Side-chain changes in a nanobody against UPF0122 protein GXY91_10945

The target is the UPF0122 protein GXY91_10945 from Bacillota.

Target sequence: MLERRAYLILLFDFYGALLTEKQKSMFDLYYQWDLSLGEIAEQQKISRQAVYDIIRRSEKALEEYEEKLGLVKKFQDNKEKLQKALELIDKLENQLTSSQKQNEESLFRELKNLLHSVV

Starting nanobody, numbered sequentially along the chain: QVQLQESGGGLVQAGGSLRLSCAASGYTSSIIVMGWYRQAPGKEREFVAAIRSDGRILYADSVKGRFTISRDNAKNTVYLQMNSLKPEDTAVYYCAARLSSPDYRRYWGQGTQVTVSS

The two are predicted to dock like this:
């Protein structure tokens, strides 16, 4: 599923360092290098079932880390809030006259730069 | 629509060389990996080589030391230099690309025939 795959890769970006080297390697080969289970099994010299089991456990571990730590959810919530803040800044800027926009140009630029720096 | 155009296939004697290229177009998000797969008659398609946007490269064991993958990021074109070709390298070679989120589907080219005569 397109959403599921993207979500697992995002979890891996946050929590991949907490996986064992074996789990990290198998997850990477499958999701980021796009190898099939059979291709991974041949390269790693283990059974296809063992590859599947390691990847499945890696997925569960990543989900459990997120359940306890919530870093991906926090990141997504913060990104949404920052986008809304940028929209509100644009709305305020659009309510100004051309003279007012010139007078406050550096302030609006600094605000937008600060918000872009945290995303 | 994402399109991948392979070129460079042909007939070559064992020990010879060929260079394949694959140009990508029509993508709406970043291409994070491009690579080559091959399928011989009566066999499953198999991985050959891939290169990621960050420069990391992976080769199948059967081609290590003989094949070299490279990428021109400005053109979103990937190349496969195939040296020391063997009859067992005979296959249709497919280019594939995977895009970043939200469209992380794998896209395939039409394939180019490589035939290595003994």
């Amino acid at each position: 599923m397109l959403e599921r795959r993207a979500y697992l890769i995002l979890l891996f970006d946050f929590y991949g360092a907490l996986l064992t080297e074996k789990q990290k390697s198998m997850f990477d080969l499958y999701y980021q290098w796009d190898l099939s289970l059979g291709e991974i099994a041949e390269q790693q010299k283990i059974s296809r079932q063992a590859v599947y089991d390691i990847i499945r456990r890696s997925e569960k571990a990543l989900e459990e880390y997120e359940e306890k730590l919530g870093l991906v959810k926090k990141f997504q919530d913060n990104k949404e809030k920052l986008q809304k803040a940028l929209e509100l800044i644009d709305k305020l800027e659009n309510q100004l006259t051309s003279s007012q926009k010139q007078n406050e140009e550096s302030l609006f630029r600094e605000l937008k730069n600060l918000l872009h720096s945290v995303v | 629509q994402v399109q991948l155009q392979e070129s460079g296939g042909g007939l070559v004697q064992a020990g010879g060389s060929l260079r394949l290229s694959c140009a990508a177009s029509g993508y709406t998000s970043s291409i994070i990996v491009m690579g080559w797969y091959r399928q011989a008659p009566g066999k499953e398609r198999e991985f050959v080589a891939a290169i990621r946007s960050d420069g990391r490269i992976l080769y199948a064991d059967s081609v290590k030391g003989r094949f070299t993958i490279s990428r021109d990021n400005a053109k979103n074109t990937v190349y496969l230099q195939m040296n020391s070709l063997k009859p067992e390298d005979t296959a249709v070679y497919y280019c594939a690309a995977r895009l970043s989120s939200p469209d992380y589907r794998r896209y395939w080219g039409q394939g180019t025939q490589v035939t290595v005569s003994s």

Every structure and outcome described here comes from a computer prediction, and none has been measured.

The first design makes the swap V33Q in CDR1 of the binder, where valine only grazes the target's Q32. The modelled interface improves. Glutamine hydrogen-bonds to the backbone of Q32, and binder Y37 and F47 settle against target D34 and W33. The longer, polar side chain probably helps by reaching a partner that valine cannot bond to. This design becomes the reference, the best so far, on which further swaps are made.

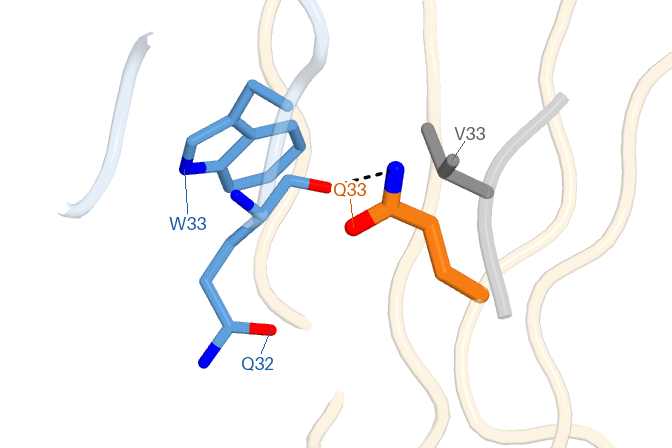
V33Q beside target Q32 and W33, with the old side chain in gray, the new one in orange and target residues in blue. Throughout, dashed lines are the polar contacts of just the one model drawn; the text counts only contacts that most of the models share.

In CDR3, D103Y replaces an aspartate that has only marginal contact with target A6. Predicted affinity is essentially unchanged. The tyrosine lies against target L2, while binder R106 comes near the like-charged target R5, so a small benefit and a small cost may cancel. The reference keeps D103.

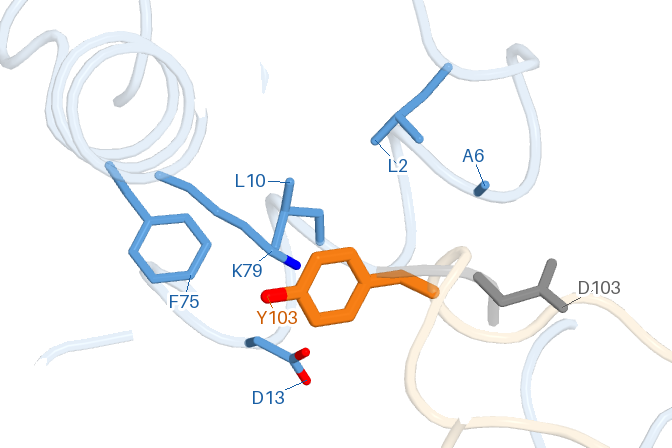
D103Y among target L2, A6, L10 and D13, with the old binder laid onto the new pose.

Binder L58, in CDR2, rests against the target's W33. With L58V, the design underperforms in silico and is dropped. No reliable binding pose emerges. Valine is also hydrophobic, but it is shorter and may not reach the tryptophan ring as leucine does.

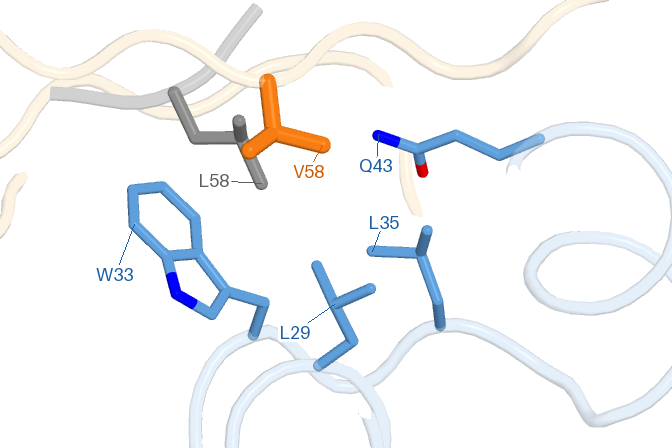
L58V with target L29, W33, L35 and Q43.

A50I enlarges another CDR2 residue that touches target W33. The result is a predicted loss, so alanine stays. Isoleucine still meets W33 and some contacts appear nearby, but binder F47 leaves W33 and binder Y37 leaves target D34. The added bulk seems to disturb how its neighbors sit.

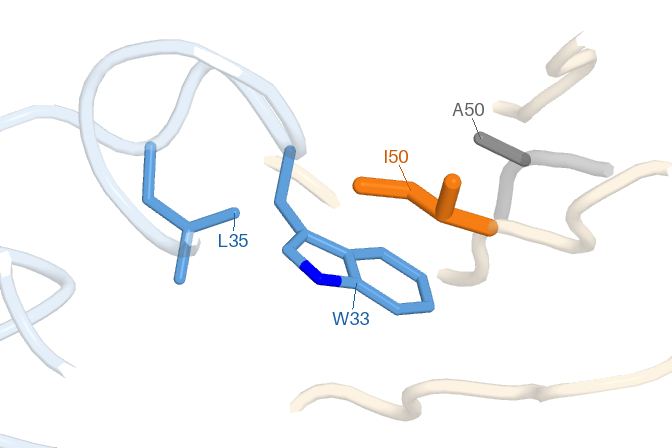
A50I next to target W33 and L35.

Q33P+R52Y changes the binder's Q33, which bonds to the backbone of target Q32, and its CDR2 residue R52, which bonds to Q32 and lies against target W33. The modelled interface deteriorates sharply, and the pair is discarded. The binder can no longer be placed with confidence. Proline cannot offer glutamine's hydrogen bond and tyrosine is a poor mimic of flexible arginine, but their separate effects are unknown.

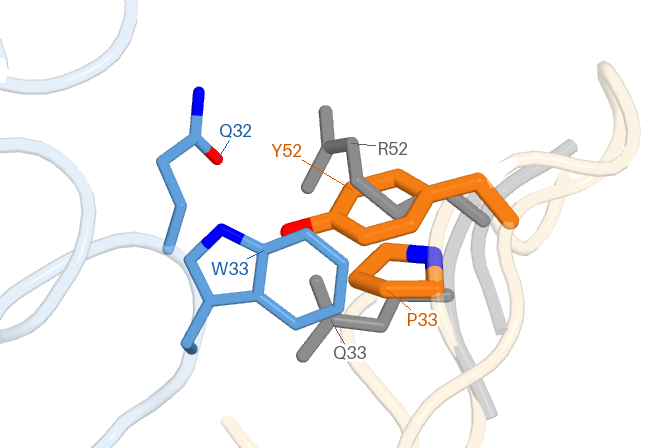
Q33P+R52Y near target Q32 and W33, with the variant laid onto the earlier design's pose.

L58S puts a small polar residue in place of the binder leucine that meets target W33. This swap is predicted to be very harmful, and the reference stands. Again the pose is uncertain. Serine gives up both length and hydrophobic surface, which may explain why it costs more than valine.

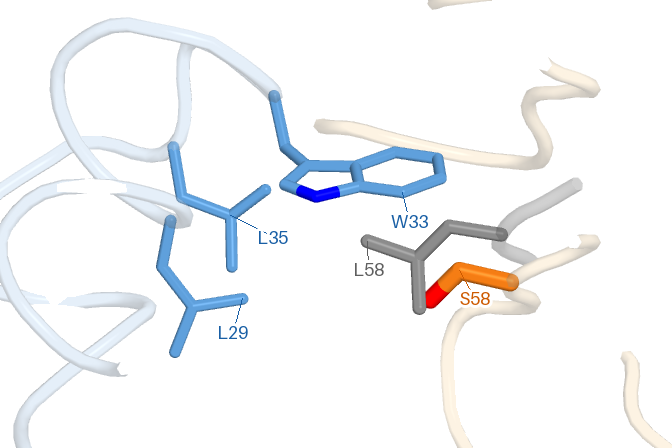
L58S with target L29, W33 and L35.

The next design, A50I+R98V, alters the binder alanine against target W33 and an arginine in CDR3. That arginine forms a salt bridge with target D34, bonds to the backbone of Y31 and touches I9, though it also sits near the positive R5. A large predicted loss follows, with no dependable pose, and neither swap is kept. Since A50I alone costs less, R98V probably adds to the damage, perhaps because valine cannot engage D34.

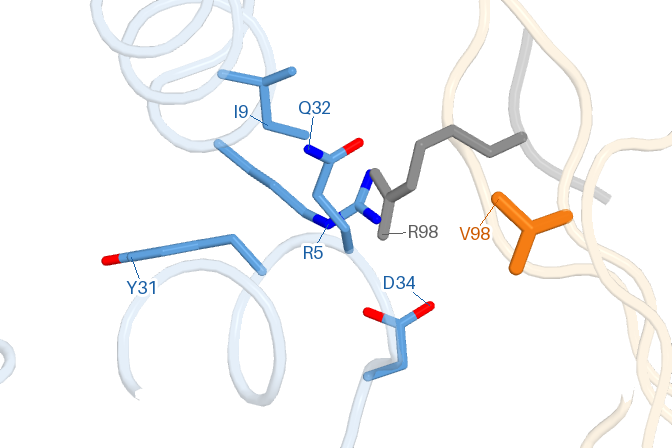
R98V amid target R5, I9, Y31, Q32 and D34.

R56Y+Y104L acts on two loops. In CDR2, R56 pairs with target D28 and touches W33; in CDR3, Y104 covers target A6, I9 and L10 and hydrogen-bonds to D13. Predicted affinity is lower, and the design is set aside. Y56 still contacts W33, and binder R52 takes over the salt bridge to D28, whereas L104 hardly reaches A6. The lost contacts at 104 are a plausible cause, although the swaps are not separated here.

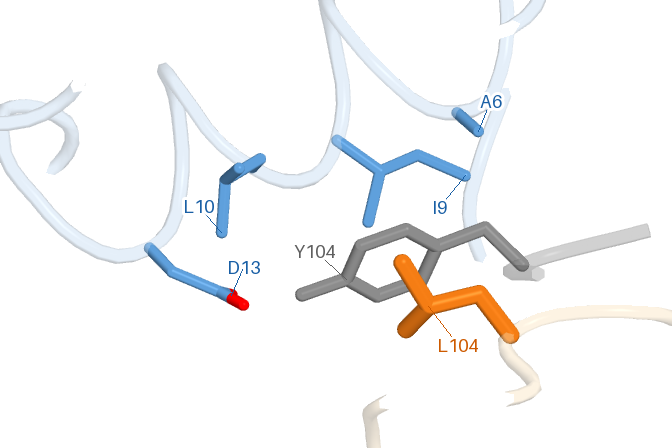
Y104L facing target A6, I9, L10 and D13.

L58P places proline at the CDR2 position where leucine contacts target W33. The design underperforms badly in silico and is abandoned. It yields no convincing pose. Proline has little reach and may also distort the backbone; like valine and serine, it points to a need for leucine's longer hydrophobic side chain.

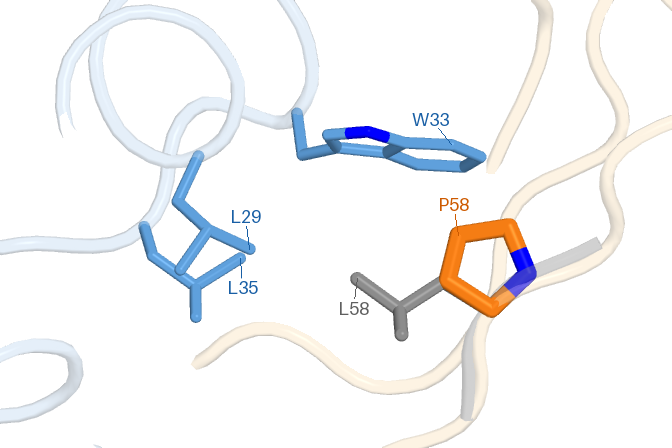
L58P near target L29, W33 and L35, with the variant laid onto the earlier design's pose.

Y104I replaces only the binder tyrosine that spans target A6, I9, L10 and D13. The modelled interface deteriorates, so the reference is unchanged. Isoleucine retains A6 and I9 but loses L10 and the hydrogen bond to D13. A compact aliphatic side chain apparently covers too little of this helix.

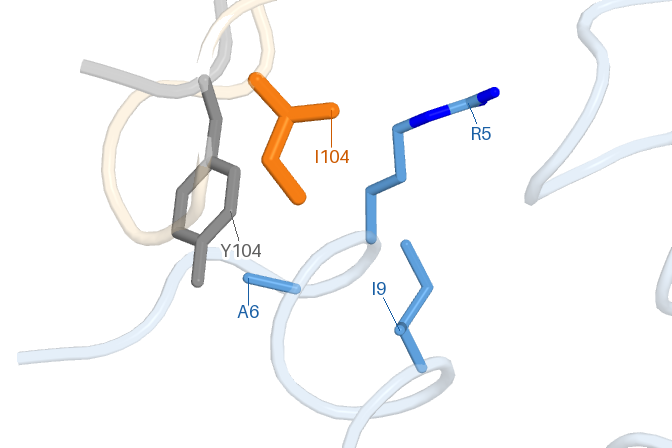
Y104I with target R5, A6 and I9, the old binder laid onto the new pose.

With R98Y, the binder gives up the arginine that pairs with target D34, contacts Y31 and I9, and lies close to R5. This brings a predicted gain. Tyrosine hydrogen-bonds to D34 and lies against both D34 and R5. A neutral ring with a hydroxyl plausibly suits a spot between opposite charges, although binder R106 now approaches R5, so some repulsion remains. The new reference carries V33Q+R98Y.

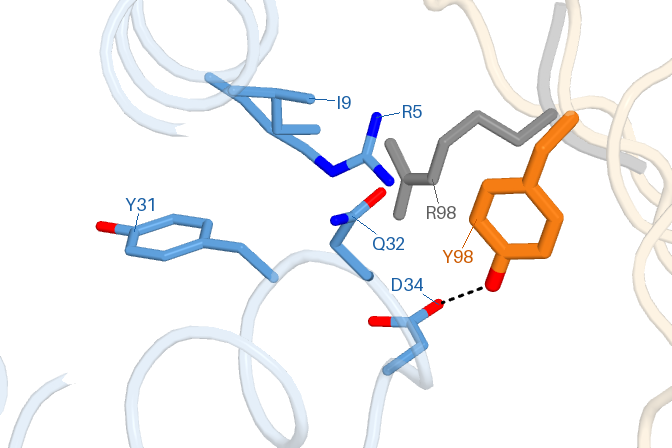
R98Y among target R5, I9, Y31, Q32 and D34.

I57L+Y98P combines a change to a CDR2 isoleucine that just brushes target W33 with removal of the tyrosine that meets target R5 and D34. Predicted affinity is much lower, and both swaps are rejected. The binder shifts: P98 lies on target Q32 and W33, L57 makes no lasting contact, and binder Q33 loses its hydrogen bond. Losing tyrosine's hold on D34 is a likely cause, but a contribution from I57L cannot be excluded.

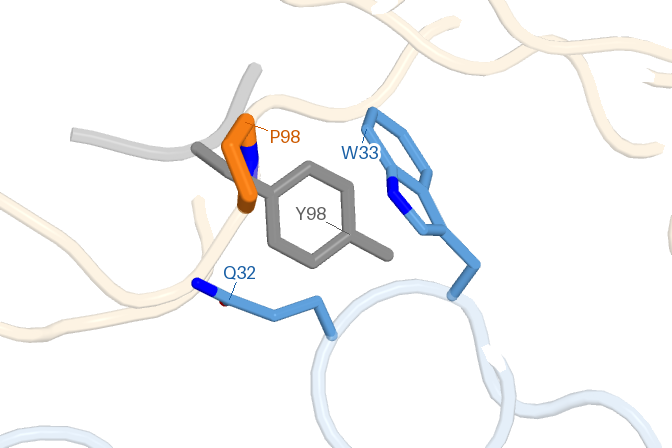
Y98P by target Q32 and W33, with the old binder laid onto the new pose.

In the reference, binder Y104 contacts target A6, I9 and L10, bonds to D13 and makes a backbone hydrogen bond with R5. The swap Y104W is predicted to be harmful and is not adopted. Tryptophan keeps only A6 and I9, and binder Y98 lets go of target D34. With no hydroxyl and a different shape, the larger ring seems unable to fill tyrosine's role by itself.

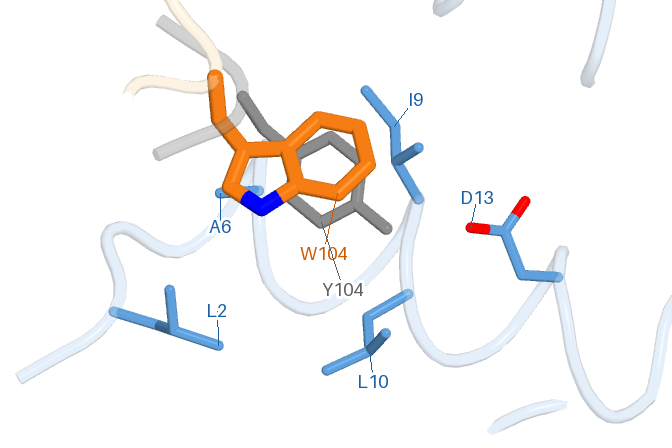
Y104W with target L2, A6, I9, L10 and D13.

A50F introduces an aromatic ring where the binder's alanine touches target W33. The predicted loss is large, and A50 is retained. No trustworthy pose is found. The decline from alanine to isoleucine to phenylalanine suggests that there is little spare room here.

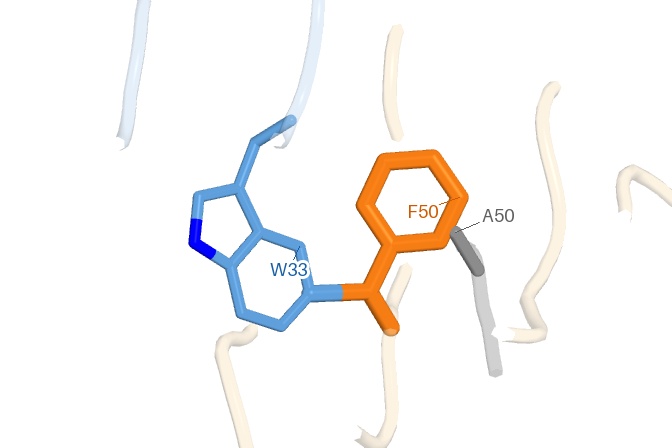
A50F beside target W33.

D103Y+Y104W joins two swaps already tried singly. Binder D103 has no stable target contact in the reference, while Y104 engages target R5, A6, I9, L10 and D13. The pair outperforms the reference in silico. Y103 now covers I9 and L10, and W104 lies against I9 and target Q32 while keeping the backbone bond with R5. Binder R52 also pairs with target D28. The rings appear to share the work, with Y103 supplying the L10 contact that W104 lacks. Neither helped alone, though D103Y was tested before Y98 was present. Both swaps enter the reference.

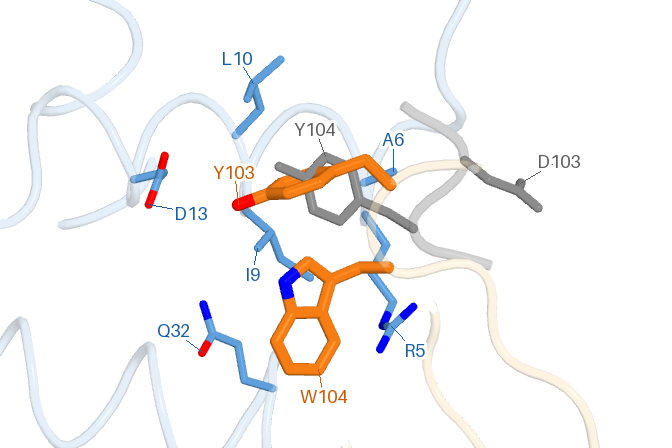
D103Y+Y104W with target R5, A6, I9, L10, D13 and Q32.

Y98S shrinks the binder tyrosine that touches and hydrogen-bonds to target D34. The modelled interface deteriorates greatly, so tyrosine remains. Serine makes no persistent contact, and binder Y103 comes away from target I9 and L10. A hydroxyl is probably of little use without the ring that carries it to D34.

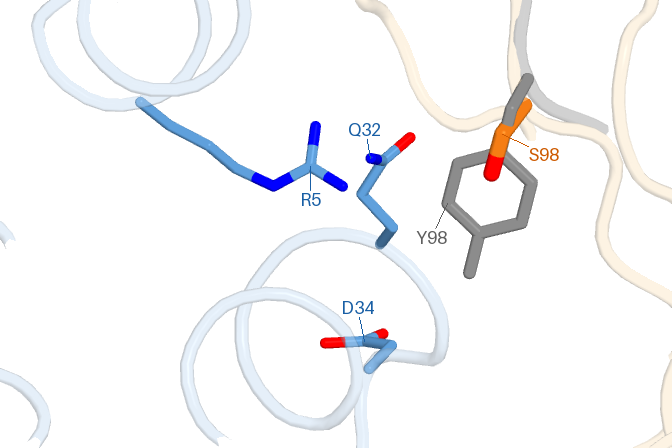
Y98S near target R5, Q32 and D34.

Y98R restores the starting residue in place of the tyrosine bonded to target D34. Predicted affinity is far lower, and the swap is rejected. Arginine regains the D34 salt bridge and bonds to the backbone of target Y31 and Q32, but it again sits near R5. Binder Y37 loses D34, and Y103 loses target L10. Repulsion and disturbed packing seem to outweigh the added polar bonds.

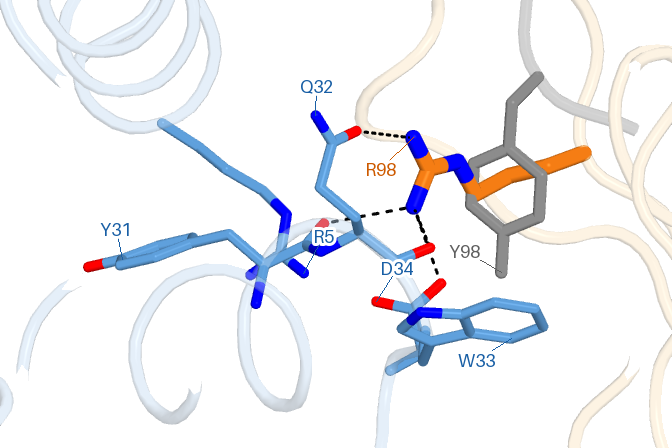
Y98R among target R5, Y31, Q32, W33 and D34.

The best design overall carries V33Q+R98Y+D103Y+Y104W. It far outperforms the starting nanobody in silico, and its interface is predicted with moderate confidence.

Final sequence: QVQLQESGGGLVQAGGSLRLSCAASGYTSSIIQMGWYRQAPGKEREFVAAIRSDGRILYADSVKGRFTISRDNAKNTVYLQMNSLKPEDTAVYYCAAYLSSPYWRRYWGQGTQVTVSS

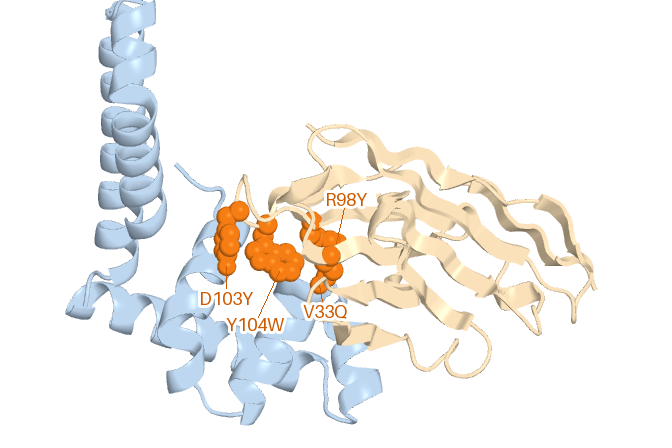
The whole final complex, with the target in pale blue, the binder in pale orange and the side chains that differ from the start as orange spheres.

The predictions favor a binder that closely surrounds the target's W33. That means a small alanine at binder position 50 and leucine at 58, with glutamine at 33 bonding to the backbone of target Q32. The binder's R52 and R56 also lie against W33, and one or the other usually pairs with target D28, though neither was changed alone. Framework residues Y37 and F47 extend the contact over target D34 and L35.

At target D34, the favored partner is a neutral tyrosine at binder position 98, alongside the salt bridge from binder R106. On the target helix bearing I9 and L10, the predictions prefer aromatic rings: tyrosine at binder position 104 or, better, tyrosine at 103 together with tryptophan at 104.

The changes to avoid are added bulk at binder position 50, shorter side chains at 58, arginine or a small residue at 98, and an aliphatic residue or an unpartnered tryptophan at 104. Every design that introduces proline also carries a large predicted loss.